Scientist: The target is a Roadblock/LAMTOR2 domain-containing protein from Caballeronia: MTINSEVASEPQESPPESLRTLAAHLERALDAGRNVVLMRRDAESFSVCLGNPENEDDKLKSLGTLTASTVNEILESTRAGANRLSVGDEEYRFFRSFTQIDNVGAVVFAPA

The starting antibody Fv, numbered sequentially along each chain, is: VH: QVQLKESGPGLVQPSQTLSLTCTVSGFSVTNSSFNWVRQATGRGLEWMGGVRPNRGPVYNSALKSRLTITRDTSKSQVFLKMHSLQSEDTATYYCARTDYSDDTYNYAMDAWGQGTTVTVSS VL: DIQMTQSPASLSASLGETVTIECRASEDILSDFAWYQQKPGKSPQLLIYNADNLETGVPSRFSGSGSGTQYSLKINSLQSEDVASYFCQHFYLHRWTFGGGTKLELK

Predicted starting complex, target first:
């Protein structure tokens, strides 16, 4: 009996949950013509927002929170600068960067 | 108030191509997606595919090879074309909207047409 | 593709009872989830979006709950106009998949 055939459901079609979560927020960013912005709330969580930090008139819209563990996985699985992420039939191209918003550090995922 | 109305041929023969039109009124179509959903008599709902405001269409993988969904924003219309019809394609076909302008980005189908029945003769 | 398993397929209940319909997704769908009501001969209508938010005009006796892979619709104090089919649906990652439906009838 090969253990390998029983280990994974659909390994080449299923990225990690943290990256599927990023993709879901990138879908909203694409629909809004904005970026995904992560800002630390406390030691264990980050706020997820949509917005364009380069435009001071663009108000950030909160989408909720992510655990620090999930954010860390996202950062370890993506790179600063240009990224490609495949989830299902979709490919997401985005630029990851860092900035400050009201003196709070923010990680920005800008769809390409 | 939002209204969607499906129109089409009613009766088609196997192997032919189905063409349906959804006419939308009562709101701007630029910030909405539109989906086609079908329901065979006494059966459940099956999402077929849809068009999105700023990106290409999405399709149910089981239907993708024979399905094309497009829209004409100037006419407030959404179209379905499905090739190679078979008797199991007999169903009521619904057009449904998702409002993308809402800040909540709720992608549920919040407006539905009355449906149009298509019978594929065997 | 994410599978949606809805139960029960049919349900009989008396006026005034509370009923619960369940839906399970094969993967975490992050509460990108909705419930629809379809009365006989009519189009579906949205009841609940994002798992637990009532659509405008839906009576408060309807409520939704759940997260991750498990979701429920509850109807308190069943009324005769609640006789319908009910469908769950996810819309995670711009894929819309419906559950198999639950036909609700009065005893």
């Amino acid at each position: 009996m090969t253990i390998n055939s029983e280990v994974a459901s659909e390994p080449q079609e299923s990225p990690p949950e943290s990256l599927r979560t990023l993709a879901a927020h990138l879908e909203r960013a694409l629909d809004a013509g904005r970026n995904v912005v992560l800002m630390r709330r406390d030691a264990e969580s980050f706020s997820v927002c949509l917005g364009n930090p380069e435009n001071e008139d663009d108000k950030l819209k909160s989408l909720g929170t992510l655990t620090a563990s999930t954010v860390n996985e996202i950062l370890e699985s993506t790179r600063a600068g240009a990224n490609r992420l495949s989830v299902g039939d979709e490919e997401y191209r985005f630029f990851r960067s860092f900035t400050q918003i009201d003196n709070v550090g923010a990680v920005v995922f800008a769809p390409a | 108030q939002v209204q969607l109305k499906e129109s089409g041929p009613g009766l088609v023969q196997p192997s032919q191509t189905l063409s349906l039109t959804c006419t939308v009124s009562g709101f701007s179509v630029t910030n909405s997606s539109f989906n086609w959903v079908r329901q065979a008599t006494g059966r459940g709902l099956e999402w077929m595919g849809g068009v999105r405001p700023n990106r290409g269409p999405v399709y149910n993988s089981a239907l993708k090879s024979r399905l094309t969904i497009t829209r004409d924003t100037s006419k407030s219309q959404v179209f379905l074309k499905m090739h190679s019809l078979q008797s199991e394609d007999t169903a009521t076909y619904y057009c449904a909207r998702t409002d993308y302008s809402d800040d909540t980005y709720n992608y549920a189908m919040d407006a539905w047409g009355q449906g149009t029945t298509v019978t594929v003769s065997s | 593709d994410i599978q949606m398993t809805q139960s029960p397929a049919s349900l009989s209940a008396s006026l005034g009872e509370t009923v619960t319909i369940e839906c399970r997704a094969s993967e975490d769908i992050l509460s990108d989830f909705a419930w629809y009501q379809q009365k006989p001969g009519k189009s579906p209508q949205l009841l609940i979006y994002n798992a637990d938010n009532l659509e405008t005009g839906v009576p408060s006796r309807f409520s939704g709950s759940g997260s991750g892979t498990q979701y429920s619709l509850k109807i308190n104090s069943l009324q005769s106009e609640d006789v319908a089919s009910y469908f769950c649906q996810h819309f995670y990652l711009h894929r819309w998949t419906f559950g198999g439906g639950t036909k609700l009838e009065l005893k």

Every structure and binding outcome here comes from computation rather than experiment.

Is light-chain Leu93→Phe predicted to strengthen or weaken binding?

Colleague: To weaken it greatly, so the starting design stays. In CDR-L3, the leucine rests against target Ala23 and Ala24. With phenylalanine, the binder cannot be placed reliably. The ring may be too bulky for that spot, but there are no dependable contacts to confirm it.

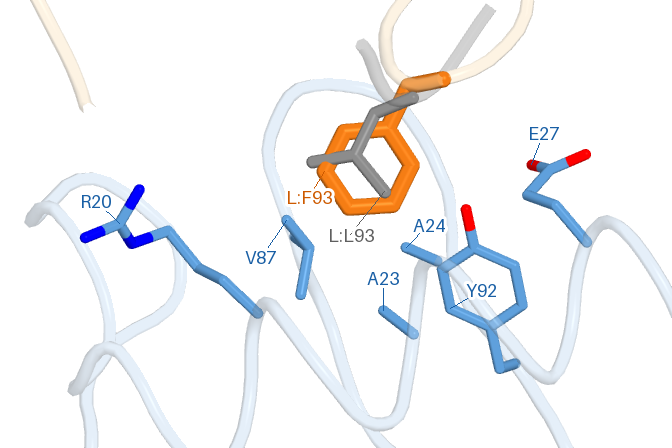
Light-chain Leu93→Phe, with the old side chain gray, the new one orange and target residues, including Ala23 and Ala24, blue. Throughout, dashed lines are the polar contacts of just the one model drawn; the discussion ignores those that don't recur across predictions.

Scientist: Gain, loss or no change from heavy-chain Tyr105→Ser?

Colleague: Essentially no predicted change, and tyrosine stays. Its ring, in CDR-H3, lies against target Arg28, Ala32 and Leu50, whereas serine only grazes target Arg28, Lys61 and Leu63. Heavy-chain Asp103 also loses a backbone hydrogen bond to target Lys61. The contacts don't explain why these losses cost so little.

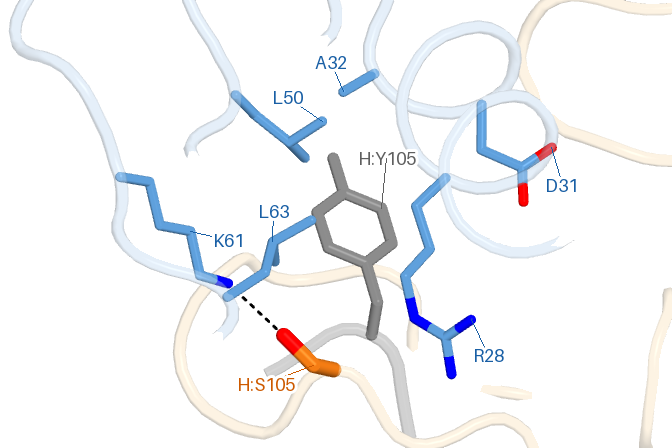
Heavy-chain Tyr105→Ser, with target Arg28, Ala32, Leu50, Lys61 and Leu63.

Scientist: Does heavy-chain Tyr100→Phe outperform the best design so far?

Colleague: Yes, it is predicted to bind better, and it carries forward. This CDR-H3 tyrosine touches target Asp31, while phenylalanine reaches target Arg28 and Ala32 as well. Dropping the hydroxyl may let the ring settle more closely against the helix.

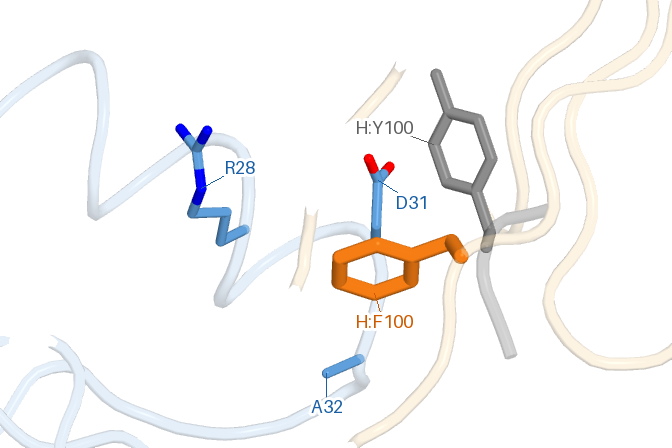
Heavy-chain Tyr100→Phe, with target Arg28, Asp31 and Ala32.

Scientist: Would adding heavy-chain Ser33→Arg improve our hit?

Colleague: Yes, a large predicted improvement, and it is kept. The CDR-H1 serine has no lasting contact with the target. Arginine forms salt bridges with target Glu27 and Asp31, acids one helical turn apart, so its reach and positive charge probably account for the gain. Meanwhile, light-chain His94 trades those two residues for target Asp89 and Glu90.

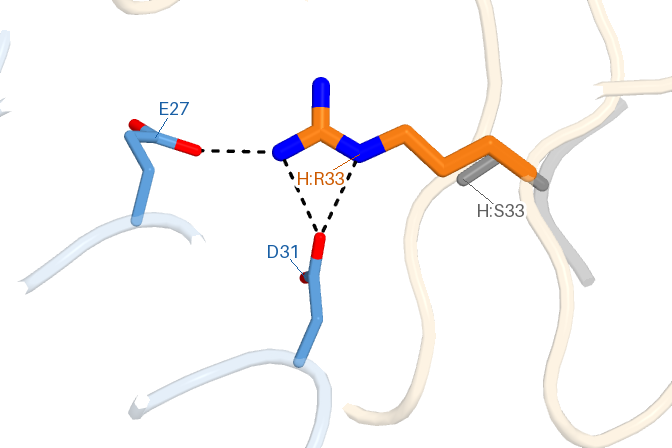
Heavy-chain Ser33→Arg, with target Glu27 and Asp31.

Scientist: Is heavy-chain Pro53→Arg expected to strengthen or weaken binding?

Colleague: To weaken it sharply, so proline stays. In CDR-H2, it sits against target Asp31. Arginine hydrogen-bonds to that residue's backbone instead, but salt bridges disappear elsewhere: heavy-chain Arg33 to target Glu27, heavy-chain Lys64 to target Asp89, and light-chain Glu27 to target Arg20. Proline's rigidity may hold the loop in a shape that suits the wider interface.

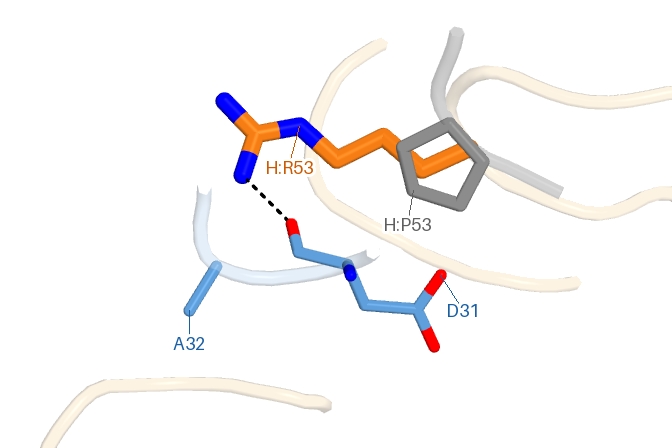
Heavy-chain Pro53→Arg, with target Asp31 and Ala32.

Scientist: Gain, loss or no change from light-chain Arg95→Ser?

Colleague: No real change in predicted binding, and the mutation is set aside. The CDR-L3 arginine forms a salt bridge with target Asp89, while serine makes no consistent contact. That bridge appears dispensable.

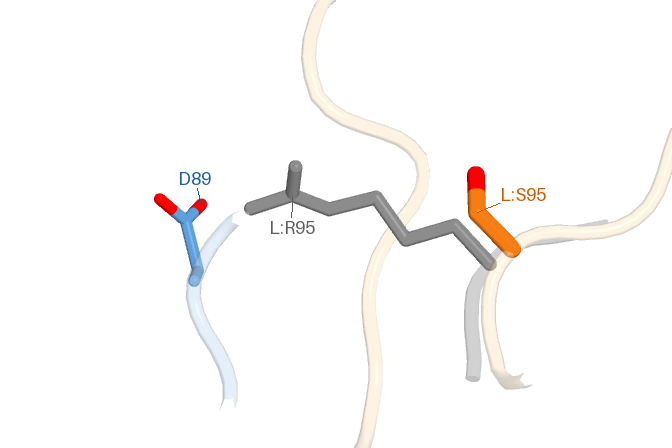
Light-chain Arg95→Ser, with target Asp89.

Scientist: Does heavy-chain Arg33→Glu outperform the best design so far?

Colleague: No, it is predicted to underperform badly, so arginine remains. The salt bridges to target Glu27 and Asp31 vanish, and glutamate finds no stable partner, plausibly because those acids repel it. Heavy-chain Pro53 also loses touch with target Asp31. Together with the original serine, this points to a preference for positive charge here.

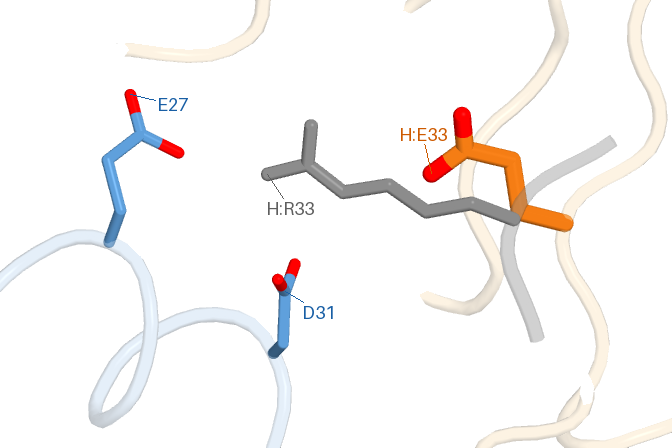
Heavy-chain Arg33→Glu, with target Glu27 and Asp31.

Scientist: Would switching to heavy-chain Thr98→Ala / light-chain Asp32→Met improve our hit?

Colleague: Yes, a predicted improvement, and both mutations carry forward. The heavy-chain position, in CDR-H3, has no persistent target contact before or after. In CDR-L1, aspartate's salt bridge to target Arg28 gives way to methionine lying against target His25 and Arg28, a plausible fit for a flexible, nonpolar side chain.

Backbone hydrogen bonds appear from light-chain Asp28 to target Glu17 and from light-chain Phe91 to target Arg28, although some packing elsewhere is lost. Neither mutation appears alone, so the credit can't be divided.

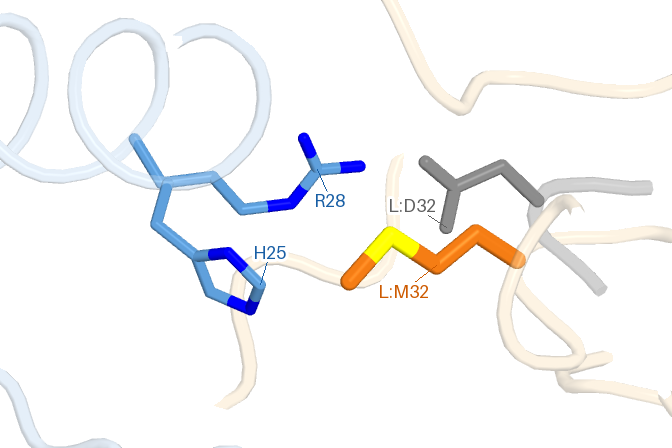
Light-chain Asp32→Met, with target His25 and Arg28.

Scientist: Is heavy-chain Tyr107→Arg predicted to strengthen or weaken binding?

Colleague: To weaken it, so tyrosine is retained. This CDR-H3 residue leans on target Arg28 and hydrogen-bonds to target Asp31. Arginine still touches target Arg28 and adds salt bridges to target Glu27 and Asp31. However, heavy-chain Arg33 loses its packing against target Glu27, as does heavy-chain Tyr105 against target Arg28. Another arginine may crowd acids that already have partners.

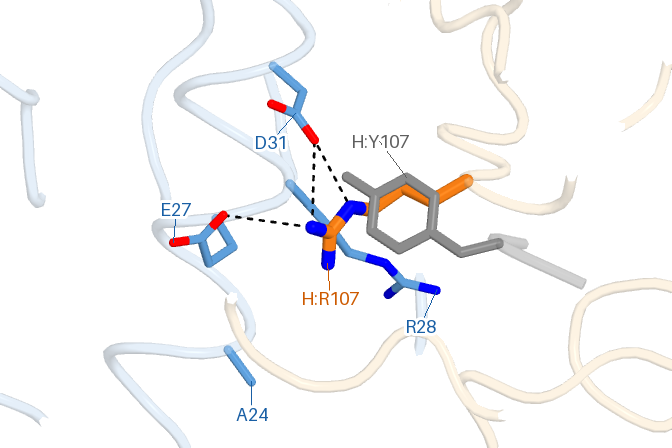
Heavy-chain Tyr107→Arg, with target Ala24, Glu27, Arg28 and Asp31.

Scientist: Gain, loss or no change from heavy-chain Arg52→Phe?

Colleague: A large predicted loss, and it is dropped. The CDR-H2 arginine bridges to target Glu27 and Glu90. Phenylalanine has no charge to pair with them and rests on target Asp31. The binder shifts, bringing heavy-chain Asn54 against the end of the helix, while heavy-chain Arg33 and Lys64 lose their bridges to target Glu27 and Asp89, respectively. The arginine probably helps set the binder's orientation.

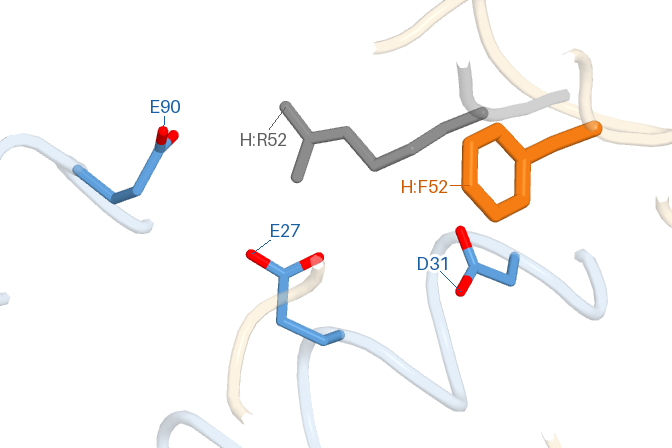
Heavy-chain Arg52→Phe, with target Glu27, Asp31 and Glu90.

Scientist: Does heavy-chain Asp103→Asn outperform the best design so far?

Colleague: No, they are predicted to perform alike, so aspartate stays. In the current design, this CDR-H3 residue forms a salt bridge with Arg34 in a target loop. Neutral asparagine only brushes target Arg34 and Lys61, suggesting that the charge pair adds little.

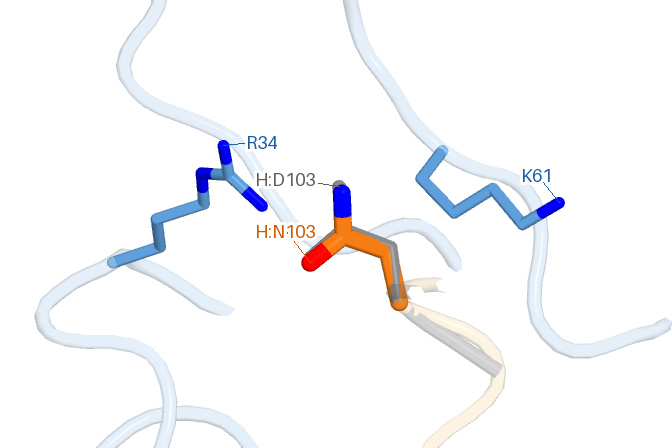
Heavy-chain Asp103→Asn, with target Arg34 and Lys61.

Scientist: Would light-chain Arg95→Glu improve our hit?

Colleague: No, it is predicted to be a lateral change and isn't adopted. The salt bridge to target Asp89 is replaced by two negative charges close together, which would normally be unfavorable. As with serine earlier, the result suggests that this position's charge matters little.

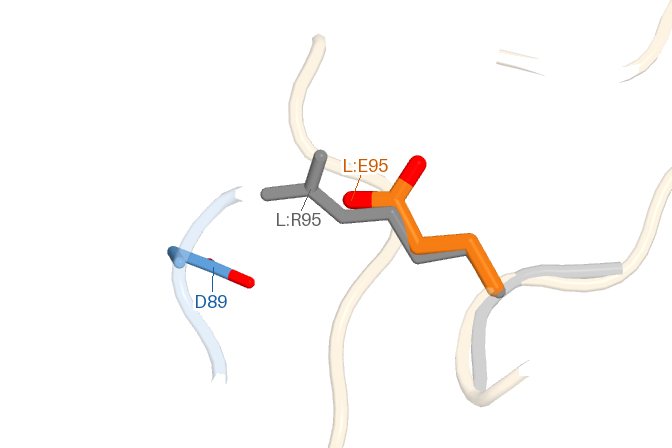
Light-chain Arg95→Glu, with target Asp89.

Scientist: Is light-chain Phe91→Trp expected to strengthen or weaken binding?

Colleague: To weaken it, so phenylalanine remains. Its backbone, in CDR-L3, hydrogen-bonds to target Arg28. Tryptophan has no sustained target contact, and neighboring light-chain Tyr92 loses its own backbone bond to that arginine. The larger ring may displace the loop, and added light-chain packing on target Thr21, Ala23 and Ala24 apparently doesn't compensate.

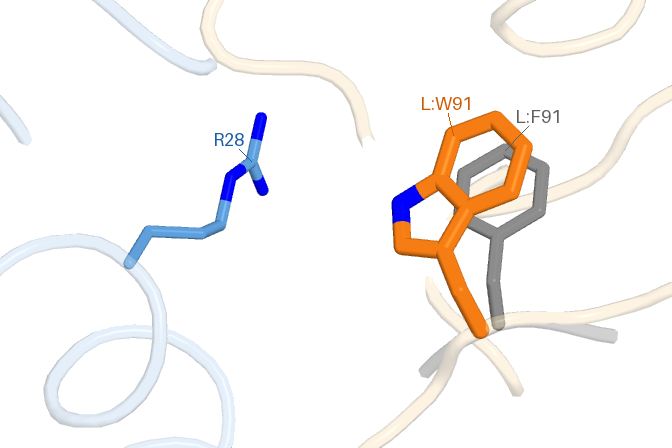
Light-chain Phe91→Trp, with target Arg28.

Scientist: Gain, loss or no change from heavy-chain Pro53→Lys / light-chain Asp28→His?

Colleague: A large predicted loss, and neither is kept. Lysine replaces proline's packing on target Asp31 with a hydrogen bond to its backbone. In CDR-L1, histidine rests against target Glu17, removing a close pairing of like charges but also a backbone hydrogen bond. Target Arg28 loses its bonds to light-chain Phe91 and Tyr92 and its packing with heavy-chain Tyr105. The earlier arginine result makes losing proline a suspect, but histidine's share is unknown.

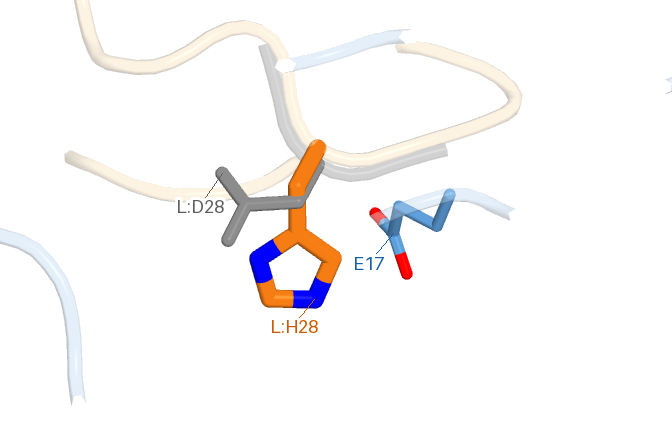
Light-chain Asp28→His, with target Glu17.

Scientist: Does light-chain Leu30→Pro outperform the best design so far?

Colleague: No, its predicted binding is far worse, so leucine stays. This CDR-L1 residue only skims target Thr21, His25 and Leu66. Proline sits against target Thr21, but backbone hydrogen bonds break between light-chain Asp28 and target Glu17, and between light-chain Phe91 and target Arg28. Proline's restricted backbone may bend the loop unfavorably.

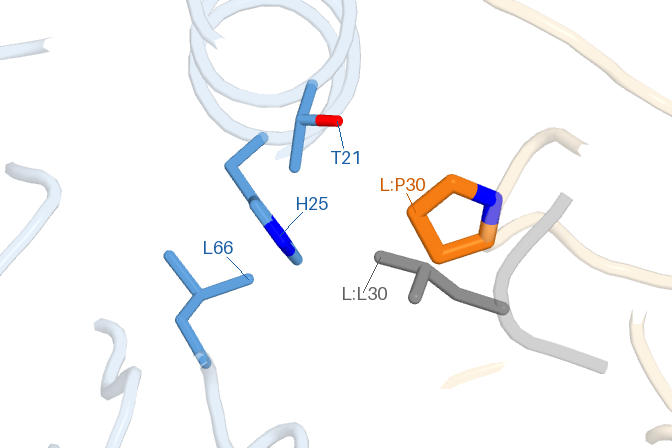
Light-chain Leu30→Pro, with target Thr21, His25 and Leu66.

Scientist: Would switching to heavy-chain Phe100→Arg / Tyr105→Leu improve our hit?

Colleague: No, a major predicted setback, and both are discarded. Arginine exchanges phenylalanine's contact with target Asp31 for a backbone hydrogen bond to target Arg28. Leucine touches target Ala24, giving up tyrosine's contacts with target Arg28, Ala32 and Leu50. The binder moves, losing the bridges from heavy-chain Lys64 to target Asp89 and light-chain Glu27 to target Arg20. Serine's neutral result at heavy-chain position 105 casts suspicion on the arginine, but that involves another residue in an earlier design.

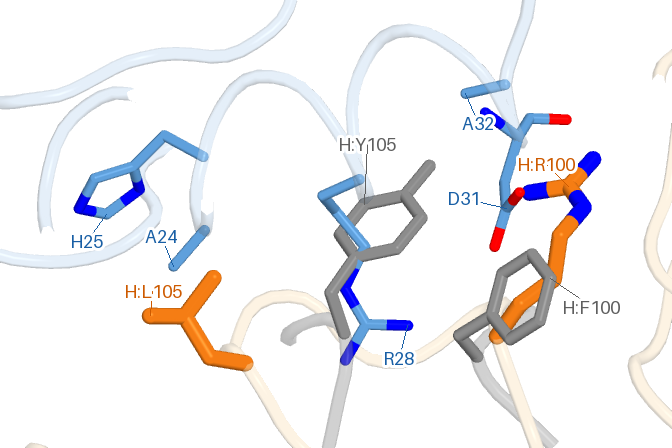
Heavy-chain Phe100→Arg / Tyr105→Leu, with the old binder overlaid on the new pose beside target Ala24, Arg28, Asp31 and Ala32.

Scientist: Which design is best overall?

Colleague: The one with heavy-chain Ser33→Arg / Thr98→Ala / Tyr100→Phe and light-chain Asp32→Met. It is predicted to bind far better than the start, with a confidently modelled interface: VH: QVQLKESGPGLVQPSQTLSLTCTVSGFSVTNSRFNWVRQATGRGLEWMGGVRPNRGPVYNSALKSRLTITRDTSKSQVFLKMHSLQSEDTATYYCARADFSDDTYNYAMDAWGQGTTVTVSS VL: DIQMTQSPASLSASLGETVTIECRASEDILSMFAWYQQKPGKSPQLLIYNADNLETGVPSRFSGSGSGTQYSLKINSLQSEDVASYFCQHFYLHRWTFGGGTKLELK

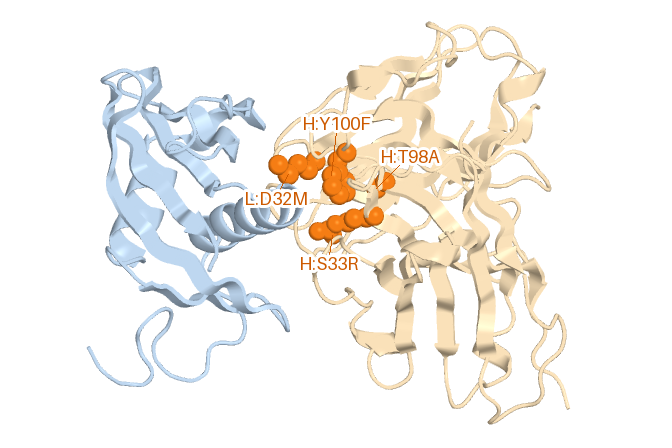
The final complex, with the target pale blue, the binder pale orange and side chains that differ from the start as orange spheres.

Scientist: What does this target want from a binder?

Colleague: The predictions favor long, positive side chains facing target Glu27, Asp31 and Glu90. Heavy-chain Arg33 and Arg52 have the clearest support, while heavy-chain Arg55 also forms salt bridges there but is untested. Around target His25, Arg28 and Asp31, they favor aromatic or nonpolar packing: heavy-chain Phe100 and Tyr107, and possibly light-chain Met32. The better designs also keep light-chain Leu93 against target Ala24, and the best has backbone bonds from light-chain Phe91 and Tyr92 to target Arg28.

The salt bridges of light-chain Arg95 and heavy-chain Asp103 look optional. The predictions argue against an acid at heavy-chain position 33, extra positive residues at heavy-chain 53 or 107, larger side chains at light-chain 91 or 93, and proline at light-chain 30. A new contact seems worth little when it unsettles the interface around it.